# Mutating a nanobody against a MerR family regulator

The starting design was a 115-residue nanobody with no reliably predicted resting place on its target, a MerR family transcriptional regulator from Solirubrobacterales. Nothing was measured in a lab: every structure and every outcome here came from computational prediction.

Target sequence: MEEHITVAEVARRTEFAVSHIRYYERAGLLPHPLRIGRQLRYPISVLDRIRGIAEAREAGLSLAEIRELSELRERLAARRPMAVAHRPAR

Starting nanobody: QVQLVESGGGLVQAGGSLRLSCAASGFTDPIFVVAWYRQAPGKEREWVAAIILVSDTIKYADSVKGRFTISRDNAKNTVYLQMNSLKPEDTAVYYCYVISQRNYWGQGTQVTVSA

Folding the sequences together gives this model.
Amino acid sequence: MEEHITVAEVARRTEFAVSHIRYYERAGLLPHPLRIGRQLRYPISVLDRIRGIAEAREAGLSLAEIRELSELRERLAARRPMAVAHRPAR
Amino acid sequence: QVQLVESGGGLVQAGGSLRLSCAASGFTDPIFVVAWYRQAPGKEREWVAAIILVSDTIKYADSVKGRFTISRDNAKNTVYLQMNSLKPEDTAVYYCYVISQRNYWGQGTQVTVSA
Repeated sequence: MEEHITVAEVARRTEFAVSHIRYYERAGLLPHPLRIGRQLRYPISVLDRIRGIAEAREAGLSLAEIRELSELRERLAARRPMAVAHRPAR
Repeated sequence: QVQLVESGGGLVQAGGSLRLSCAASGFTDPIFVVAWYRQAPGKEREWVAAIILVSDTIKYADSVKGRFTISRDNAKNTVYLQMNSLKPEDTAVYYCYVISQRNYWGQGTQVTVSA
């Protein structure tokens, strides 16, 4: 069972602003939160995802490239055969 | 089984050159990114360069632009970091970082640049 934590706690632990966390979520880079009362809560694995996004950004990846990688990884984890990597369209 | 083998580190005089290698083996999934990081004693690990295979893009930290060149040999599944005009401040342990289905760090190779 995965622990869920508030967006405020995610922000505190990652030193990201809540608005940046919500932006990454809306961009498809983070899992969807649960709504519990008036608070949004994320699975605790989101901390590692945010760290990975930060490392990839520092390594020079655009958000579009990070999202493409995330989608490719999801297909690899869930289904066969693996899709061929390709450049994002502009 | 997945292996990252880094090599090419050593001792060199300022102004000299070294070529680091990061050889990847045992990957059954595509490699999307290979990056180089370094960590000097008492300092935080810092990004140096990356080759982003999904977009055919190469990027460098400002501190190494014009001196370091990243390249790939697809036949050997190996990425190189050619380091020219080395300075004492380039002294660090250099790490290969690979983004595939999972993320992988190499064990590091020591580069020491003497004055």

Each trial mutated the best design so far, called the incumbent, and was compared with it. Residues are numbered sequentially along each chain, not by an antibody scheme, and CDR1, CDR2 and CDR3 are the nanobody's binding loops.

## 1. Asp56Glu

This mutation lengthened an acidic CDR2 side chain by one carbon. With the pose uncertain, Asp56 had no identifiable partners. The modelled interaction stayed about the same. The variant could not be placed reliably either, and the starting design remained the incumbent.

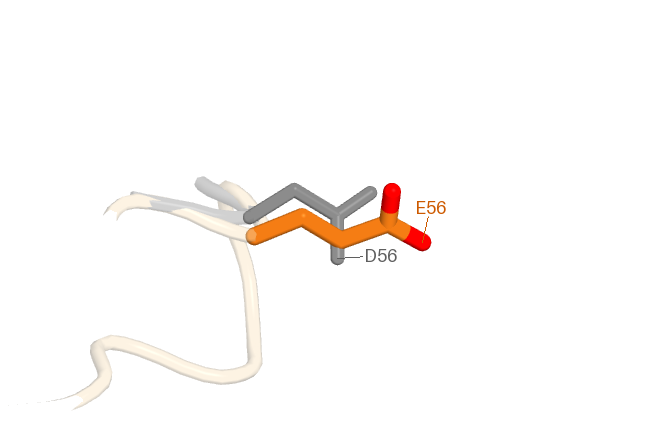
Asp56Glu with the old binder laid onto the new pose, the old side chain gray and the new one orange; target residues, blue in close-ups, are too distant to be drawn here. Throughout, dashed lines are the polar contacts of just the one model drawn; the text goes by what most predictions agree on, which may be fewer bonds.

## 2. Phe32Val/Ile99Thr

Phe32 in CDR1 became a smaller valine, and Ile99 in CDR3 a more polar threonine. Neither had contacts that could be assigned. Together the mutations weakened the modelled interaction and were dropped. Losing hydrophobic surface may have mattered, but there was still no dependable pose to explain the result.

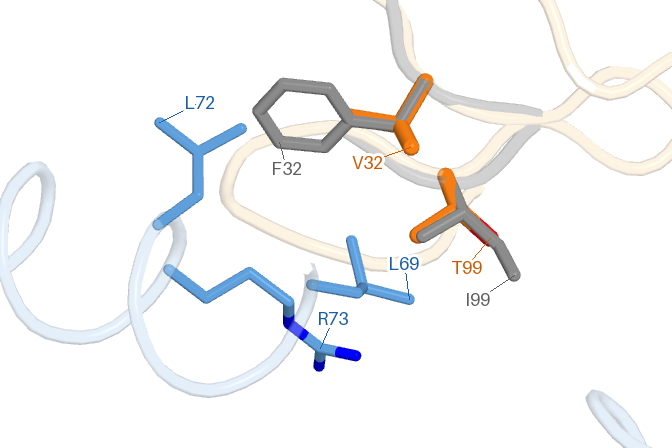
Phe32Val/Ile99Thr with target Leu69, Leu72 and Arg73, the old binder laid onto the new pose.

## 3. Tyr97Lys

At the start of CDR3, Tyr97, also without known partners, gave way to a flexible, positively charged lysine. The modelled interaction got stronger, making this the new incumbent.

The nanobody now had a credible pose, in which Lys97 just grazed the target's Glu55. Attraction between opposite charges may have helped, as may removing a bulky ring, but so faint a contact did not fully explain the gain.

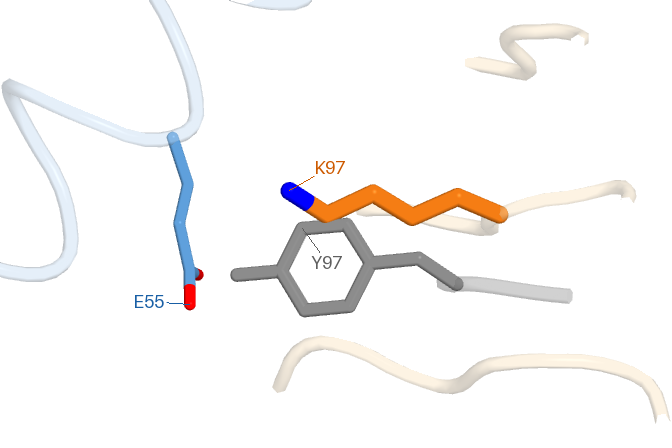
Tyr97Lys with the target's Glu55.

## 4. Pro30Trp

Pro30 in CDR1, which rested against the target's Leu76, was replaced by tryptophan. A much weaker modelled interaction followed, and proline stayed. The variant had no trustworthy pose. Proline is compact and restrains the backbone, so tryptophan may have crowded the contact or changed the loop's shape.

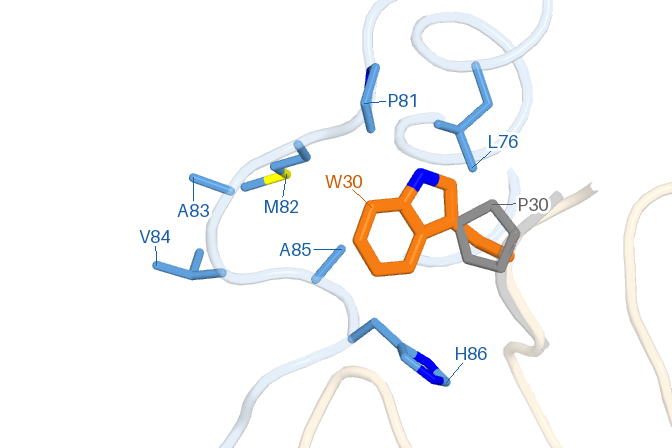
Pro30Trp with target Leu76 and the stretch from Pro81 to His86.

## 5. Ile52Tyr

This mutation put tyrosine in CDR2, where Ile52 lay against the target's Leu61 and Glu65. It strengthened the modelled interaction and joined Lys97 in the incumbent.

Tyr52 kept both contacts and also reached the target's Glu68, forming hydrogen bonds to that residue and to the backbone of Glu65. Tyrosine seemed well matched to this mixed patch, offering a ring for the leucine and a hydroxyl for the polar groups beside it.

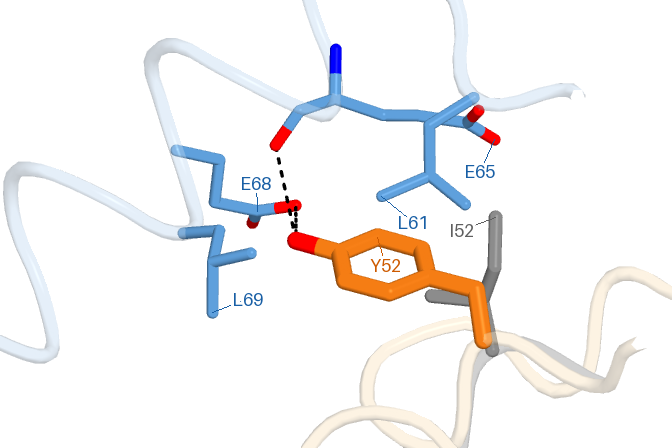
Ile52Tyr among target Leu61, Glu65, Glu68 and Leu69.

## 6. Tyr52Phe

Phenylalanine preserved the ring of Tyr52 but removed the hydroxyl from a residue that hydrogen-bonded to target Glu65 and Glu68. The modelled interaction became much weaker, so tyrosine was retained.

The pose was no longer dependable. Because only the hydroxyl differed, its hydrogen bonds were probably central to tyrosine's advantage. Isoleucine had supported a pose without one, which suggested that a ring here paid off only with a polar tip.

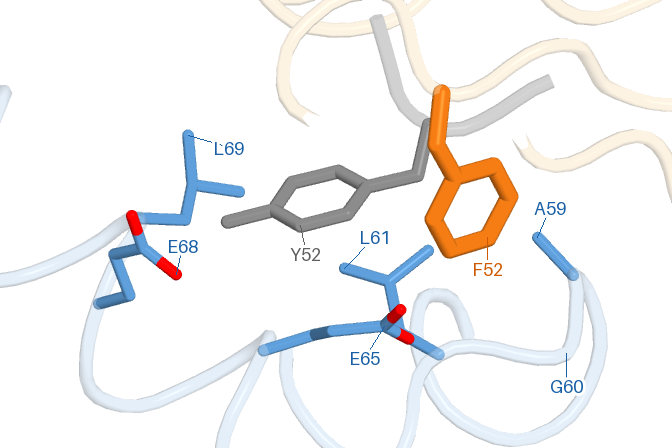
Tyr52Phe with target residues including Leu61, Glu65 and Glu68.

## 7. Tyr52Asn/Gln101Glu

Tyr52, spanning target Leu61, Glu65 and Glu68, became asparagine, while Gln101 in CDR3, touching target Leu76, became glutamate. The pair greatly weakened the modelled interaction and was discarded.

No reliable pose emerged. Asparagine can form hydrogen bonds but lacks tyrosine's reach and broad surface. That was a plausible cause, although this trial alone could not separate the mutations.

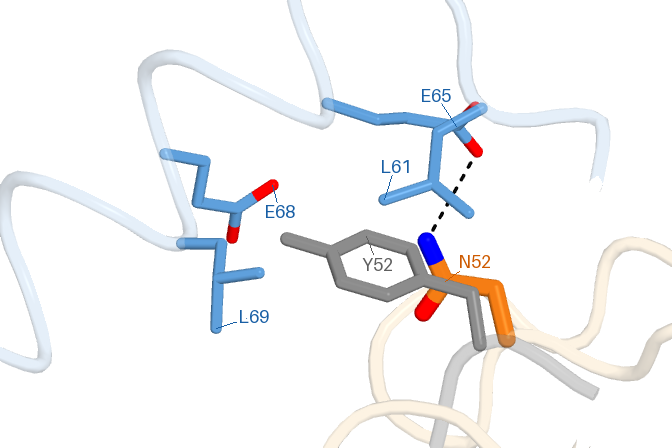
Tyr52Asn with target Leu61, Glu65, Glu68 and Leu69.

## 8. Gln101Glu

Here the only change was a negative charge at position 101, where glutamine met the target's Leu76. The modelled interaction was essentially unchanged, and the incumbent stood.

Glu101 traded the Leu76 contact for a backbone hydrogen bond to target Arg73. Elsewhere on the nanobody, Ile99 gained contact with Arg73, while Asn103 lost its hydrogen bond to that arginine and Lys59 lost one to the backbone of target Gly60. These shifts apparently balanced out, which pointed to Tyr52Asn as the main problem in trial 7.

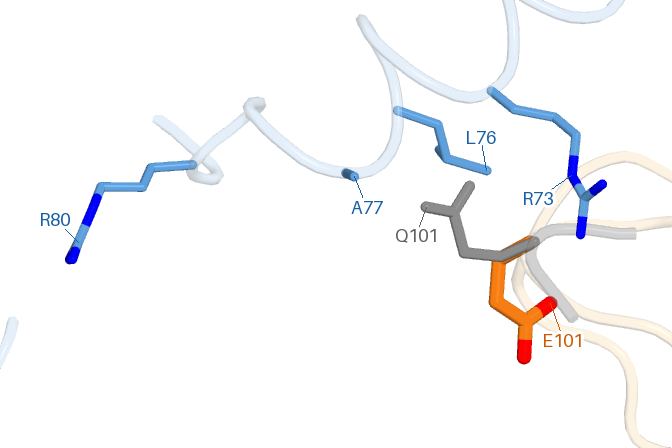
Gln101Glu with target Arg73, Leu76, Ala77 and Arg80.

## 9. Val54Arg

Arginine replaced Val54, a CDR2 residue nestled against the target's Leu72. The modelled interaction weakened sharply, and valine was kept. The variant could not be positioned with confidence. A long, charged side chain was probably a poor substitute in a compact hydrophobic contact, even with the target's acidic Glu68 nearby.

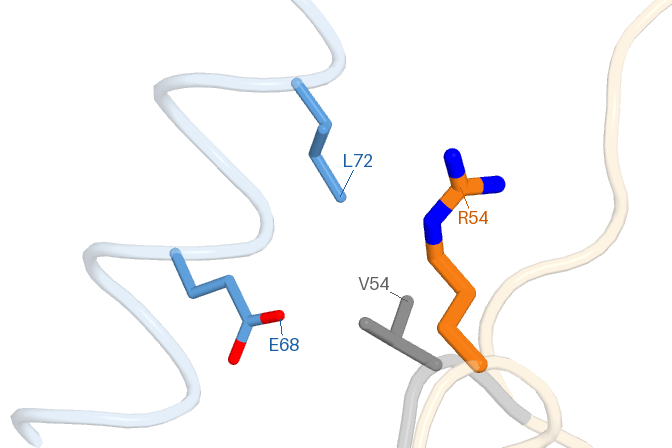
Val54Arg with target Glu68 and Leu72.

## 10. Pro30Leu/Tyr52Arg

Leucine replaced Pro30 beside target Leu76, and arginine replaced Tyr52 against target Leu61, Glu65 and Glu68. The result was a far weaker modelled interaction, and neither mutation was carried forward.

Again the pose became uncertain. Losing proline's rigidity, tyrosine's contacts or both could have been responsible.

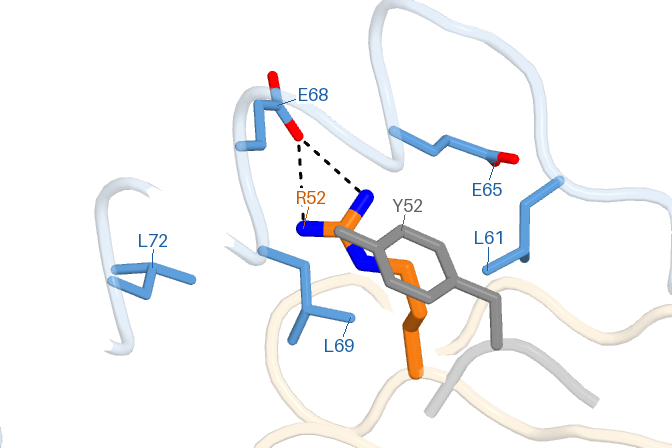
Tyr52Arg with target Leu61, Glu65, Glu68, Leu69 and Leu72.

## 11. Lys59Leu

Lys59 in CDR2 was changed to leucine. The lysine had touched the target's Gly60, hydrogen-bonded to its backbone and formed a salt bridge with target Glu65. With leucine, the modelled interaction was much weaker, so lysine stayed.

Leu59 still touched Gly60 but made neither polar link. The salt bridge looked like the more important loss, since the Gly60 hydrogen bond had disappeared in trial 8 without a net penalty.

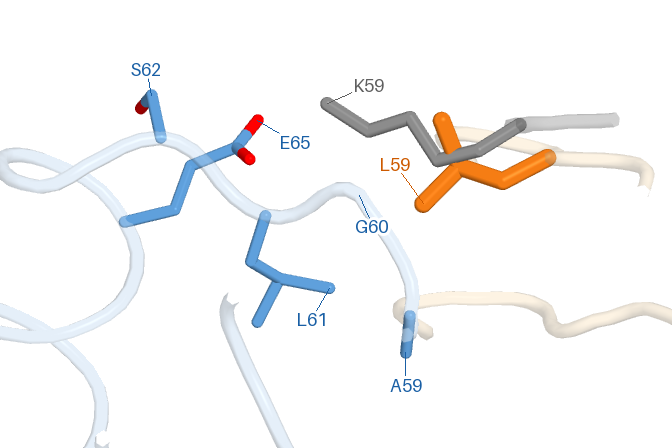
Lys59Leu with target Ala59, Gly60, Leu61, Ser62 and Glu65.

## 12. Gln101Arg/Asn103Ser

Both mutations fell in CDR3, where Gln101 leaned on target Leu76 and Asn103 hydrogen-bonded to target Glu55 and Arg73. The modelled interaction grew stronger, and the pair entered the incumbent alongside Lys97 and Tyr52.

Arg101 kept the Leu76 contact and added a backbone hydrogen bond to Arg73, while Ser103 retained both of asparagine's partners. The nanobody's Lys97 and Ile99 now pressed against Glu55, although its Lys59 lost the hydrogen bond to target Gly60. A smaller residue at 103 and a longer one at 101 may have let the loop sit more snugly, but neither could be credited alone.

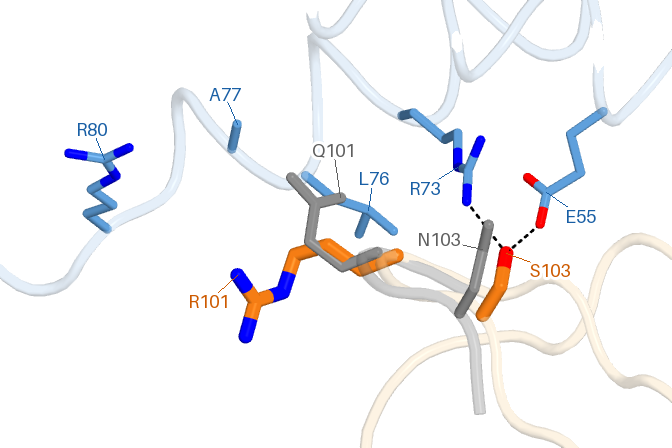
Gln101Arg/Asn103Ser with target Glu55, Arg73, Leu76, Ala77 and Arg80.

## 13. Ala35Val/Tyr52Glu

Ala35 in CDR1, which only brushed the target's Ala59, became valine. Tyr52, still against target Leu61 and Glu65 and hydrogen-bonded to Glu68, became glutamate. This left the modelled interaction far weaker, and both mutations were dropped.

There was no dependable pose to inspect. Glutamate at 52 would probably be repelled by the neighbouring target glutamates, though crowding from valine could not be excluded.

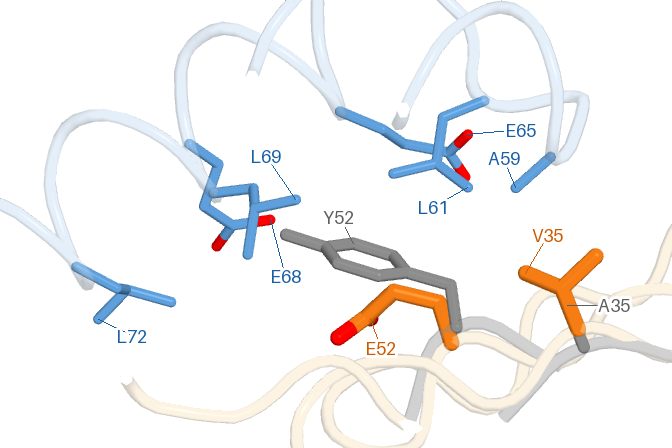
Ala35Val/Tyr52Glu laid onto the earlier design's pose, with target residues including Ala59, Leu61, Glu65 and Glu68.

## 14. Tyr52Arg

This time arginine was the sole change, replacing the tyrosine that covered target Leu61, Glu65 and Glu68. The modelled interaction got much weaker, and the incumbent held.

Arg52 formed a salt bridge with Glu68 but gave up tyrosine's packing. The nanobody's Val54 also lost contact with target Leu72, and its Arg101 and Ser103 lost their hydrogen bonds to target Arg73. A complementary charge apparently could not replace the way tyrosine seated the wider interface.

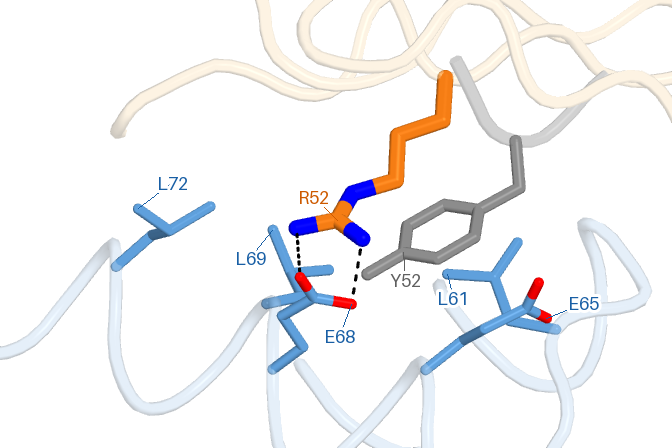
Tyr52Arg among target Leu61, Glu65, Glu68, Leu69 and Leu72.

## 15. Phe32Val

Valine replaced Phe32, whose ring lay across the target's Leu69, Leu72, Arg73 and Leu76. The mutation weakened the modelled interaction severely and was rejected.

Val32 reached only Leu69 and Leu72. The nanobody's Val54 also lost Leu72, although its Lys59 regained the hydrogen bond to target Gly60. Valine was probably too small to cover this leucine-rich helix face, which may also have contributed to the result of trial 2.

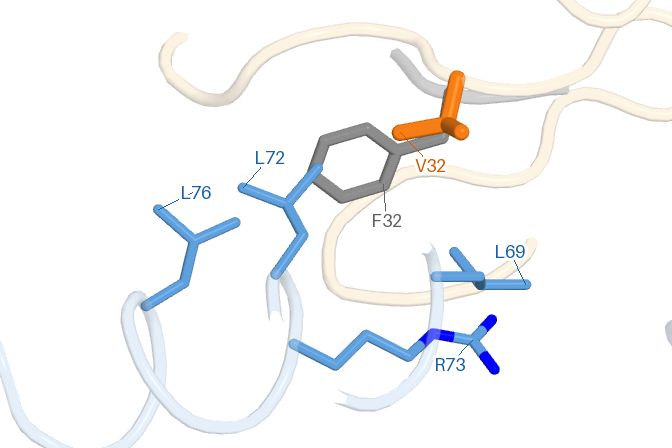
Phe32Val with target Leu69, Leu72, Arg73 and Leu76.

## 16. Ile99Val

This mutation trimmed one carbon from Ile99, which touched the target's Glu55 and Leu69. The modelled interaction came out weaker, so isoleucine remained.

Val99 kept Leu69 but lost Glu55, and the nanobody's framework residue Trp47 lost its hydrogen bond to the backbone of target Ala59. Isoleucine's extra length seemed to help it bridge its two partners.

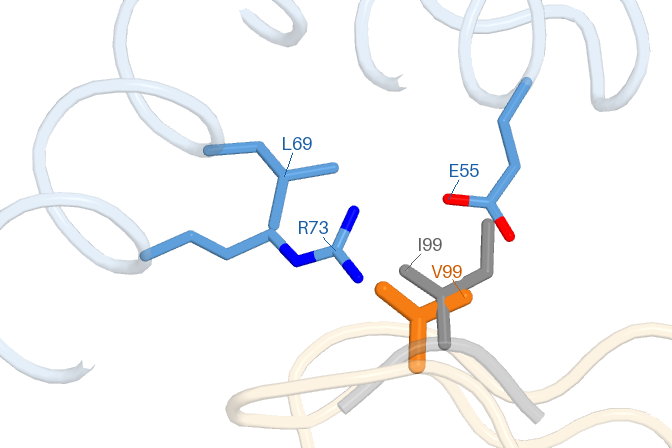
Ile99Val with target Glu55, Leu69 and Arg73.

## The final design and what the target wants

The best design came from trial 12 and carried Ile52Tyr/Tyr97Lys/Gln101Arg/Asn103Ser. Its modelled interaction was far stronger than the starting design's, although the interface was predicted with only moderate confidence.

Final nanobody: QVQLVESGGGLVQAGGSLRLSCAASGFTDPIFVVAWYRQAPGKEREWVAAIYLVSDTIKYADSVKGRFTISRDNAKNTVYLQMNSLKPEDTAVYYCKVISRRSYWGQGTQVTVSA

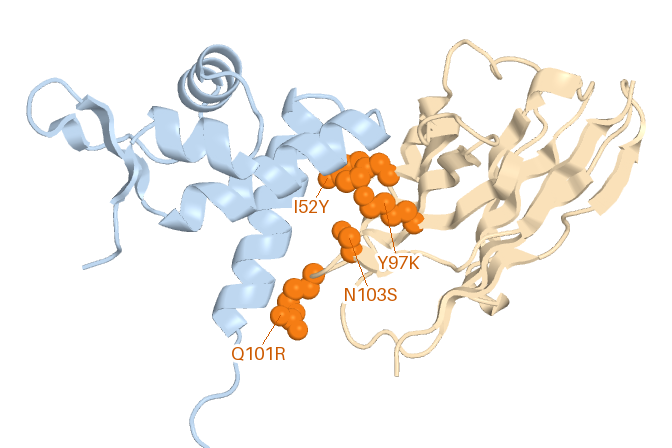
The whole final complex, with the target pale blue, the nanobody pale orange and side chains that differ from the start as orange spheres.

On the target's helical face of Leu69, Leu72 and Leu76, the predictions favored hydrophobic side chains of particular sizes. The nanobody supplied a broad ring at Phe32, compact residues at Pro30 and Val54, and enough reach at Ile99 to touch target Glu55 as well.

Around the target's glutamates, they favored well-placed polar partners. The nanobody's Tyr52 combined packing on Leu61 with a hydrogen bond to Glu68, while its Lys59 and Lys97 formed salt bridges with Glu65 and Glu55, respectively. In CDR3, Ser103 hydrogen-bonded to target Glu55 and Arg73, and Ser100 and Arg101 made backbone hydrogen bonds to Arg73, with position 101 tolerating either charge. The nanobody's Val33, Tyr37 and Trp47 covered the target from Glu58 to Leu61 but were never varied.

The predictions argued against shrinking nanobody positions 32 or 99, putting tryptophan at 30 or arginine at 54, and exchanging the charge at 59 for a hydrophobic side chain. At 52 they favored tyrosine over every alternative tried: neither a bare ring nor a complementary charge matched a ring with a hydroxyl.